Client: My target is gamma-aminobutyric acid receptor-associated protein: MKFVYKEEHPFEKRRSEGEKIRKKYPDRVPVIVEKAPKARIGDLDKKKYLVPSDLTVGQFYFLIRKRIHLRAEDALFFFVNNVIPPTSATMGQLYQEHHEEDFFLYIAYSDESVYGL

My starting binder is an antibody Fv: VH: QVQLVQSGAEVKKPGASVKVSCKASGYFFGLYAISWVRQAPGQGIEWMGWIDPASGHTNYAQKVQGRVTMTTDRSTSTAYMDLRSLRSDDTAVYYCARAEPEMPGEKVVDFGLDVWGQGTTVTVSS VL: DVVMTQSPLSLPVTLGQPASISCRSSQSLVDSDGINYLNWFQQRPGQSPRRLIYKASNRASGVPDRFSGSGSGTDFTLKISRVEAEDVGFYYCMQNFDERPTFGGGTKVEIK

In silico complex, binder last:
């Protein structure tokens, strides 16, 4: 998946940031959240999140819905490595499985259930 | 609705300690940091420190370093600020405020203090 | 620590007229994404502070559009386009770029 954050920030700087944050705050995980390509959905007011490891994916989902001002009937899907993560997983579990070499977890969001549509 | 409700007013003598509580409701308590600030009578706002409930990590202002301890109880969604060796110039209204962590580079900072408690008046007099 | 300098300390205004408050930081508050970590708070008499502006220019929820923030780097401004009676009180800037946030000294806005 393509992330603007990676295009704007050199790998060595991202890795240095992510590594230091993880060492200092081992009970939180650093997350980058961006809108998927072609998604017809509101923008986030920020892309970098430092969330508790025990926060569920479902709880993070409702946080993001609130920040983009979605109505209850509006669709929202998360994508991690092109798959939709289970809402019962914790952000810590998701991070352990899918964090990148820069120590960040990358999540795309969309109004479509397929990435890039 | 997000609320921070603080404990009641305190009157203390110099040399004593005070512990102020801040009970949070309406959100996942570990998601945000809790900052403590104070305002002496007729004065501006002074930041005292913050605590991250998820990690227990704290950062204290230099002026109160060594006299303050901040803690949380996640089972009750409550933050505490304990200030020891009280002096008359510690007389102030003490506020807790909720802060979203931010990552400008490799640092974690609190963000904006978006929700404030009602304040706790602490009076230190002999 | 980052030093925040506000001016003026006292700002008497006429109802319906504009007001402008300046805040200066001892170091840059902009991150690598171009975001300025500068906030403005209002404290009405006898009340807790409330957030007006975050990230230099974004109004917090429920804040009237007569309040606006501007500036970047080290120089920031809060403007009230038309002062109303309810705008009386103290206004504070705060940086949250550093792990140790700091406040400006405050500006008292009062009706003359």
């Amino acid at each position: 998946m393509k992330f603007v954050y990676k295009e704007e920030h050199p790998f060595e700087k991202r890795r240095s940031e992510g590594e230091k944050i993880r060492k200092k705050y081992p009970d939180r995980v650093p997350v980058i959240v961006e809108k998927a390509p072609k998604a017809r959905i509101g923008d986030l007011d920020k892309k970098k999140y430092l969330v508790p490891s025990d926060l569920t994916v479902g709880q993070f989902y409702f946080l993001i819905r609130k920040r983009i001002h979605l109505r209850a009937e509006d669709a929202l899907f998360f994508f991690v490595n092109n798959v939709i993560p289970p809402t019962s997983a914790t952000m810590g579990q998701l991070y352990q499985e899918h964090h990148e070499e820069d120590f960040f977890l990358y999540i795309a969001y969309s109004d479509e259930s397929v990435y890039g549509l | 609705q997000v609320q921070l409700v603080q404990s009641g007013a305190e009157v203390k003598k110099p040399g004593a300690s005070v512990k102020v509580s801040c009970k949070a409701s309406g959100y996942f308590f570990g998601l945000y940091a809790i900052s403590w600030v104070r305002q002496a009578p007729g004065q501006g706002i002074e930041w005292m420190g913050w605590i991250d409930p998820a990690s227990g990590h704290t950062n204290y202002a230099q002026k109160v370093q060594g006299r303050v301890t901040m803690t949380t109880d996640r089972s009750t969604s409550t933050a505490y600020m304990d200030l020891r060796s009280l002096r008359s110039d510690d007389t102030a209204v003490y506020y807790c405020a909720r802060a979203e962590p931010e990552m400008p580079g490799e640092k974690v900072v609190d963000f904006g203090l978006d929700v404030w408690g009602q304040g706790t008046t602490v009076t230190v007099s002999s | 620590d980052v030093v925040m300098t506000q001016s003026p300390l006292s700002l008497p205004v006429t109802l319906g007229q504009p007001a402008s408050i300046s805040c200066r930081s001892s170091q840059s508050l902009v991150d690598s994404d171009g975001i300025n970590y500068l906030n403005w708070f209002q404290q009405r008499p006898g009340q807790s502070p409330r957030r007006l502006i975050y990230k230099a220019s974004n109004r917090a929820s429920g804040v009237p559009d007569r309040f606006s923030g501007s500036g970047s780097g080290t120089d920031f401004t809060l403007k009230i386009s038309r002062v109303e009676a309810e705008d009386v009180g103290f206004y504070y800037c705060m940086q949250n770029f550093d792990e140790r946030p700091t406040f400006g000294g405050g500006t008292k806005v009062e009706i003359k």

What is the site like?

Consultant: It includes a strand from Lys48 to Pro52, nonpolar side chains such as Ile21, Tyr25, Leu55 and Leu63, and basic ones such as Lys24, Arg28, Lys46 and Arg67. HC and LC mark the binder's heavy and light chains, each numbered sequentially; unmarked residues are the target's. All structures and binding effects here are computed rather than measured. Each candidate is compared with the parent, the best design so far.

Client: HC Ser55 grazes Tyr25 and Asp27, and HC Glu100 in CDR-H3 forms salt bridges with Lys46 and Arg67. Is the binder improved by HC Ser55Thr with HC Glu100Leu?

Consultant: It appears not; predicted binding worsens greatly. No reliable bound structure emerges. Leucine cannot pair with positive charges, a plausible cause, though the changes aren't separated.

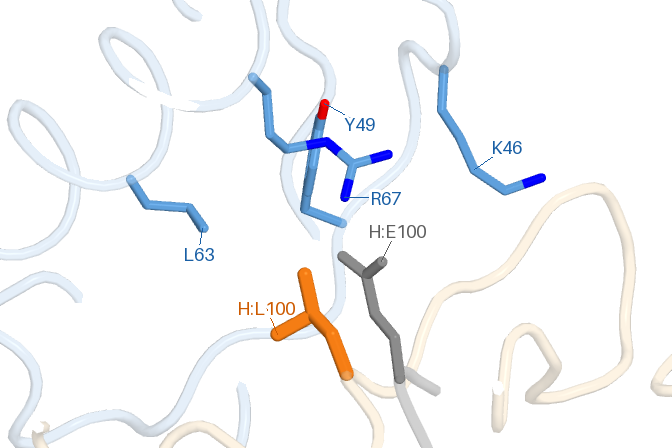
HC Glu100Leu near Lys46, Tyr49, Leu63 and Arg67, with the old side chain gray, the new one orange and target residues blue. In every panel, a dashed line is a polar contact in that particular model; a bond that most other predictions lack is treated as absent in the text.

Client: How does binding shift, if at all, when HC Glu100Ser alone replaces that salt-bridging glutamate?

Consultant: The prediction shifts downward. Serine only brushes Arg67, and HC Pro101 loses its contacts with Lys46 and the Leu50 side chain, despite a new backbone hydrogen bond to Leu50. Serine probably lacks the reach and charge this spot needs.

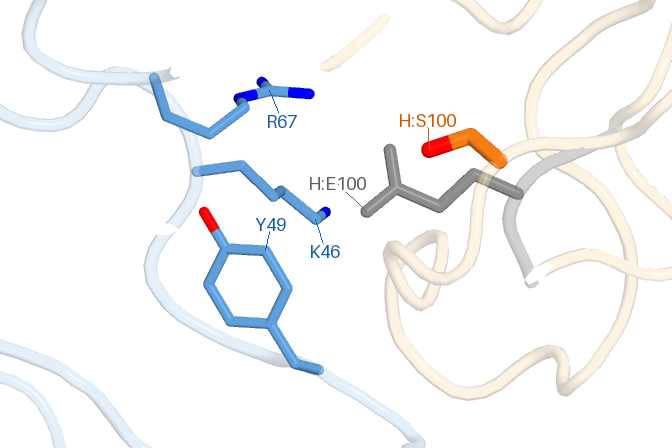
HC Glu100Ser beside Lys46, Tyr49 and Arg67.

Client: LC Glu99 in CDR-L3 pairs with Lys24. Categorise LC Glu99Gln plus HC Glu100Ser: affinity-enhancing, affinity-reducing or affinity-neutral.

Consultant: Strongly affinity-reducing, as modelled. The glutamine hydrogen-bonds to Tyr25 instead, the serine just skims Lys46, and HC Trp50 leaves Tyr25. This fares worse than the serine alone, suggesting that neutralising LC Glu99 adds a cost.

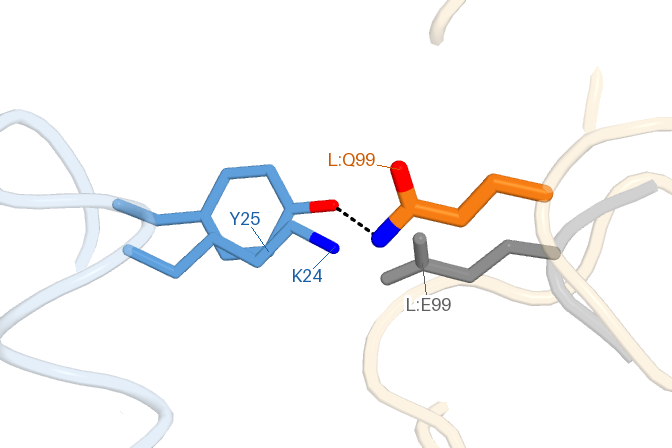
LC Glu99Gln with Lys24 and Tyr25.

Client: HC Gly30 in CDR-H1 hydrogen-bonds to Arg28 through its backbone, and HC Ala54 in CDR-H2 rests against Arg28 and Pro52. Indicate whether HC Gly30Leu with HC Ala54Gly raises, lowers or preserves binding.

Consultant: It lowers predicted binding sharply, leaving no trustworthy placement. Leucine may crowd the loop, while glycine removes a packing methyl group; either could be responsible.

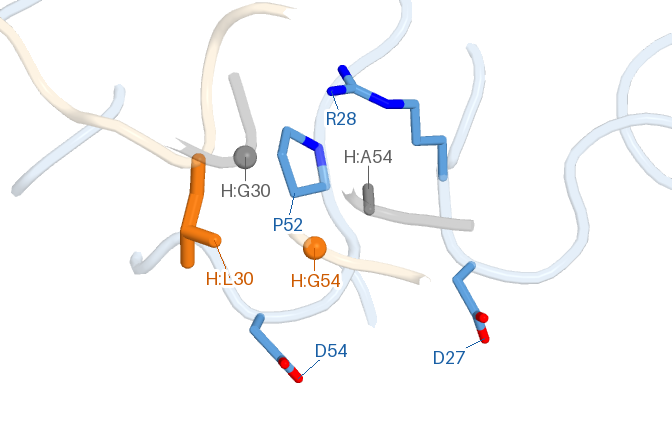
HC Gly30Leu and HC Ala54Gly near Asp27, Arg28, Pro52 and Asp54.

Client: HC His57 touches Lys24 and Tyr25, hydrogen-bonding to the latter. HC Pro101 contacts Leu50 and bonds to Lys46 through its backbone. With HC His57Val and HC Pro101Ile, does the binder become less sticky?

Consultant: No, it is predicted to become stickier, and this candidate becomes the parent. Valine keeps only the Tyr25 packing, while isoleucine keeps proline's contacts. Branched nonpolar side chains may suit these surfaces, but the contacts don't explain the gain or apportion credit.

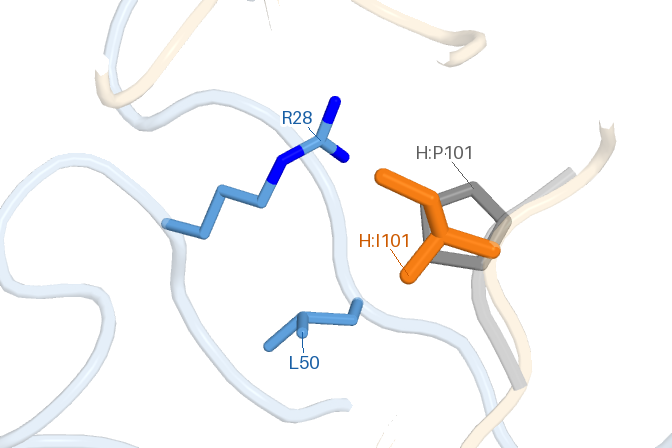
HC Pro101Ile beside Arg28 and Leu50.

Client: HC Met103 nestles among Ile21, Pro30, Lys48, Leu50 and Phe104, with a backbone hydrogen bond to Lys48. HC Asp110 has no lasting contact. Do HC Met103Leu and HC Asp110Arg improve the binder?

Consultant: It appears not; predicted binding is about the same, so the parent stays. Leucine retains Ile21, Lys48 and Leu50 but loses the rest, hydrogen bond included, and arginine finds no steady partner. Leucine seemingly fills enough of this hydrophobic pocket.

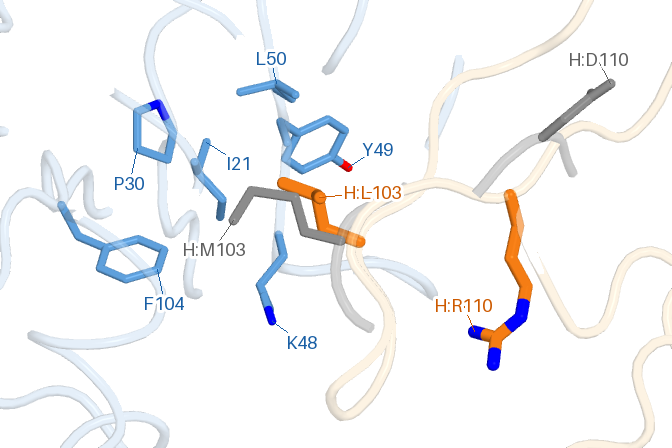
HC Met103Leu and HC Asp110Arg, with Ile21, Pro30, Lys48, Tyr49, Leu50 and Phe104.

Client: Returning to the glycine whose backbone binds Arg28, how does binding shift with HC Gly30Tyr?

Consultant: Downward, in the prediction. The hydrogen bond survives, the ring meets Pro52, and HC Gly105 gains a backbone bond to Lys48. These contacts don't explain the decline; perhaps the loop depends on glycine's flexibility.

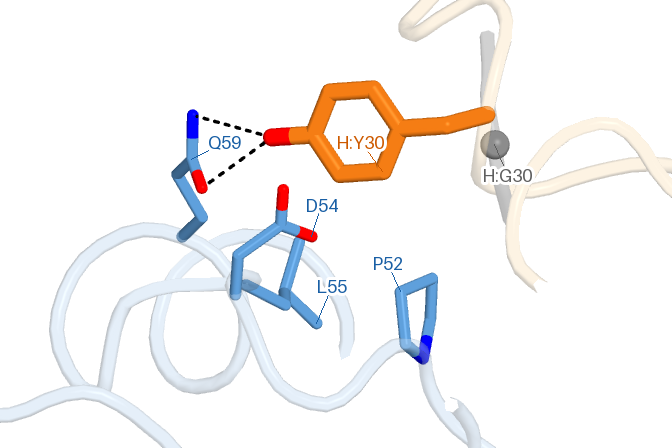
HC Gly30Tyr near Pro52, Asp54, Leu55 and Gln59.

Client: HC Phe28 lies against Pro52, Leu55 and Gln59, and HC Asp52 forms a salt bridge with Arg28. How would you categorise HC Phe28Gln with HC Asp52Asn?

Consultant: As markedly affinity-reducing in the prediction, with no dependable docked arrangement. Losing the ring's packing, the charge pair or both could account for it.

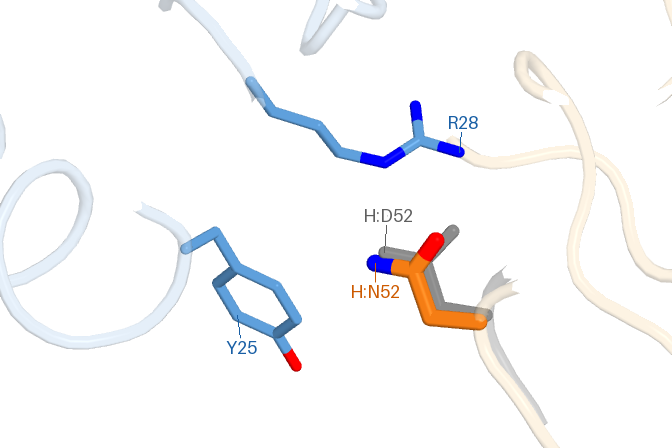
HC Asp52Asn near Tyr25 and Arg28, with the variant laid onto the earlier design's pose.

Client: HC Ser55 now rests on Tyr25, and HC Glu100 still pairs with Lys46 and Arg67. Does HC Ser55Val with HC Glu100Trp raise, lower or preserve binding?

Consultant: It lowers computed binding substantially. Valine keeps Tyr25 and tryptophan reaches Tyr49 and Leu63, but the salt bridges vanish and HC Ile101 leaves Leu50. Every replacement of HC Glu100 so far removes the charge and accompanies a decline, suggesting bulk is no substitute.

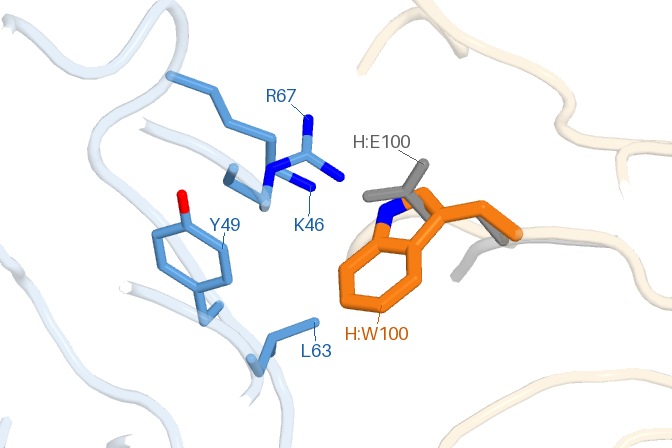
HC Glu100Trp among Lys46, Tyr49, Leu63 and Arg67.

Client: In CDR-L1, neither LC Ser32 nor LC Ile35 holds a steady contact in this parent. Do LC Ser32Asp and LC Ile35Asp make it less sticky?

Consultant: No, stickier by prediction, and both changes carry forward. LC Asp32 forms a salt bridge with Lys13, though near the like-charged Glu17, while LC Asp35 stays unengaged. LC Asp33 gains a hydrogen bond to His9 and HC Ile101 meets Arg28, but LC Glu99 loses Lys24. The new charge pair may help, although neither change is isolated.

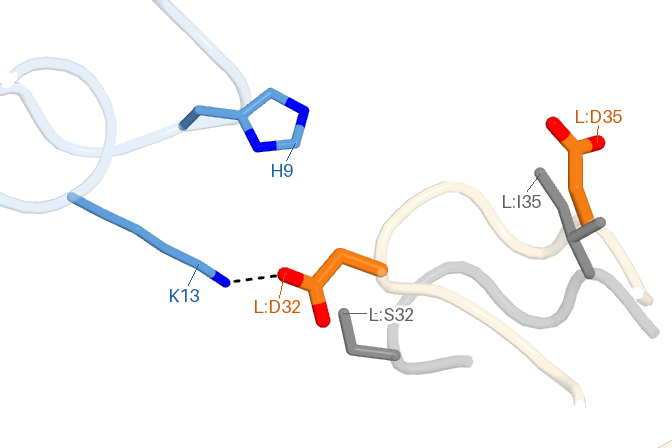
LC Ser32Asp and LC Ile35Asp, with His9 and Lys13.

Client: HC Gly30 still binds Arg28, and HC Val108 sits against Tyr25 and Leu50. Is the binder improved by HC Gly30Phe with HC Val108Ser?

Consultant: It appears not; modelled binding becomes much worse. The new ring keeps the backbone bond and takes over Pro52 and Leu55 from HC Phe28, while serine loses valine's contacts. Competition between the rings and lost nonpolar packing may both contribute.

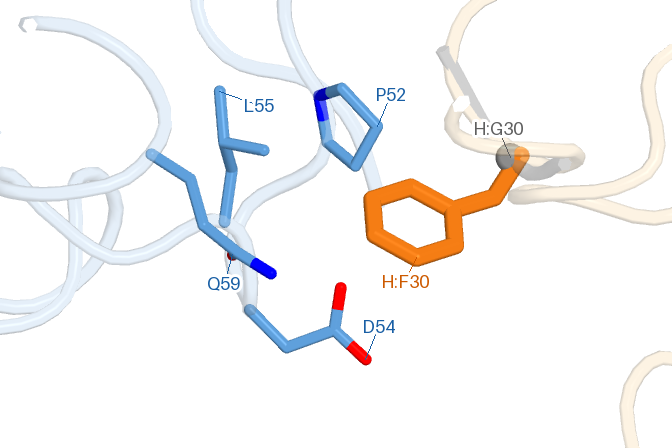
HC Gly30Phe near Pro52, Asp54, Leu55 and Gln59.

Client: HC Leu31 touches Leu63, and its backbone bonds to Arg28. Which way, if any, does HC Leu31Phe shift binding?

Consultant: Upward, as predicted, making this the parent. Phenylalanine keeps those contacts and adds Val51, Leu55 and Phe60, while HC Phe28 moves from Pro52 and Leu55 to Phe62 and Leu63. The larger ring probably fills this hydrophobic pocket more completely.

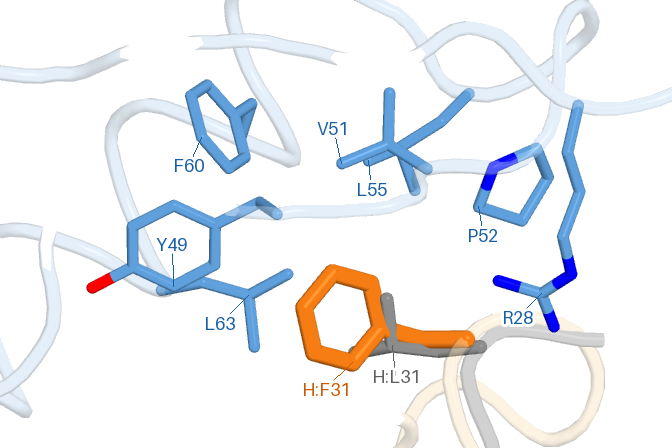
HC Leu31Phe amid Arg28, Tyr49, Val51, Pro52, Leu55, Phe60 and Leu63.

Client: With HC Phe31 in that pocket and HC Phe28 against Gln59, Phe62 and Leu63, categorise HC Phe28Glu plus HC Phe31Leu.

Consultant: Affinity-reducing, by prediction. Glutamate only hydrogen-bonds to Gln59, and leucine retains just Leu63, losing even the Arg28 bond. Undoing the previous gain could explain this, so glutamate's share is unclear.

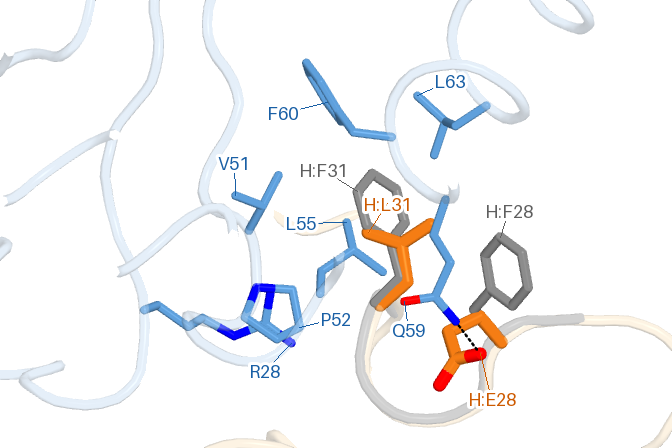
HC Phe31Leu and HC Phe28Glu near Arg28, Val51, Leu55, Gln59, Phe60 and Leu63.

Client: HC Gly105 makes a backbone hydrogen bond to Lys48. Does HC Gly105Asn raise, lower or preserve binding?

Consultant: It roughly preserves predicted binding, so the parent stays. Asparagine only grazes Glu17 and Lys48, HC Glu106 stops resting on Lys20, and HC Val108 leaves Leu50. LC Asp32 no longer sits near Glu17, which might offset those losses.

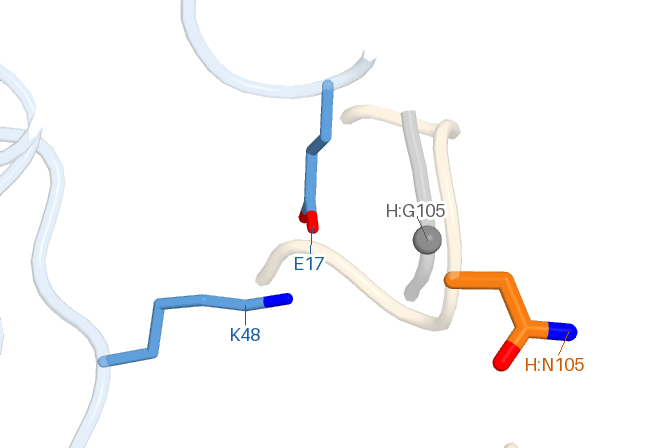
HC Gly105Asn beside Glu17 and Lys48.

Client: Which design is best overall?

Consultant: The one with HC Leu31Phe, HC His57Val, HC Pro101Ile, LC Ser32Asp and LC Ile35Asp. It is predicted to bind far better than the start, with a confidently modelled interface: VH: QVQLVQSGAEVKKPGASVKVSCKASGYFFGFYAISWVRQAPGQGIEWMGWIDPASGVTNYAQKVQGRVTMTTDRSTSTAYMDLRSLRSDDTAVYYCARAEIEMPGEKVVDFGLDVWGQGTTVTVSS VL: DVVMTQSPLSLPVTLGQPASISCRSSQSLVDDDGDNYLNWFQQRPGQSPRRLIYKASNRASGVPDRFSGSGSGTDFTLKISRVEAEDVGFYYCMQNFDERPTFGGGTKVEIK

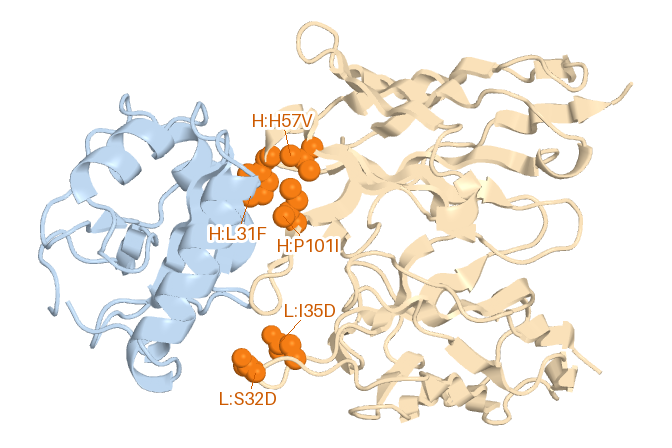
The whole final complex, target pale blue and binder pale orange, with side chains that differ from the start as orange spheres.

Client: What does this target want from a binder?

Consultant: The predictions favor nonpolar packing flanked by acidic side chains. That means phenylalanine at HC 31 in the Val51, Leu55 and Phe60 pocket, probably with HC Phe28 alongside. They favor methionine or leucine at HC 103 near Ile21, and branched nonpolar residues at HC 57, 101 and 108 against Tyr25 and Leu50, though these are not tested singly.

Among the acids, HC Glu100 facing Lys46 and Arg67 has the clearest support. HC Asp52 at Arg28, LC Asp32 at Lys13 and LC Glu99 at Lys24 rest on paired changes. The predictions disfavor neutralising these charges, putting bulk at HC Gly30, or trading the nonpolar anchors for polar residues.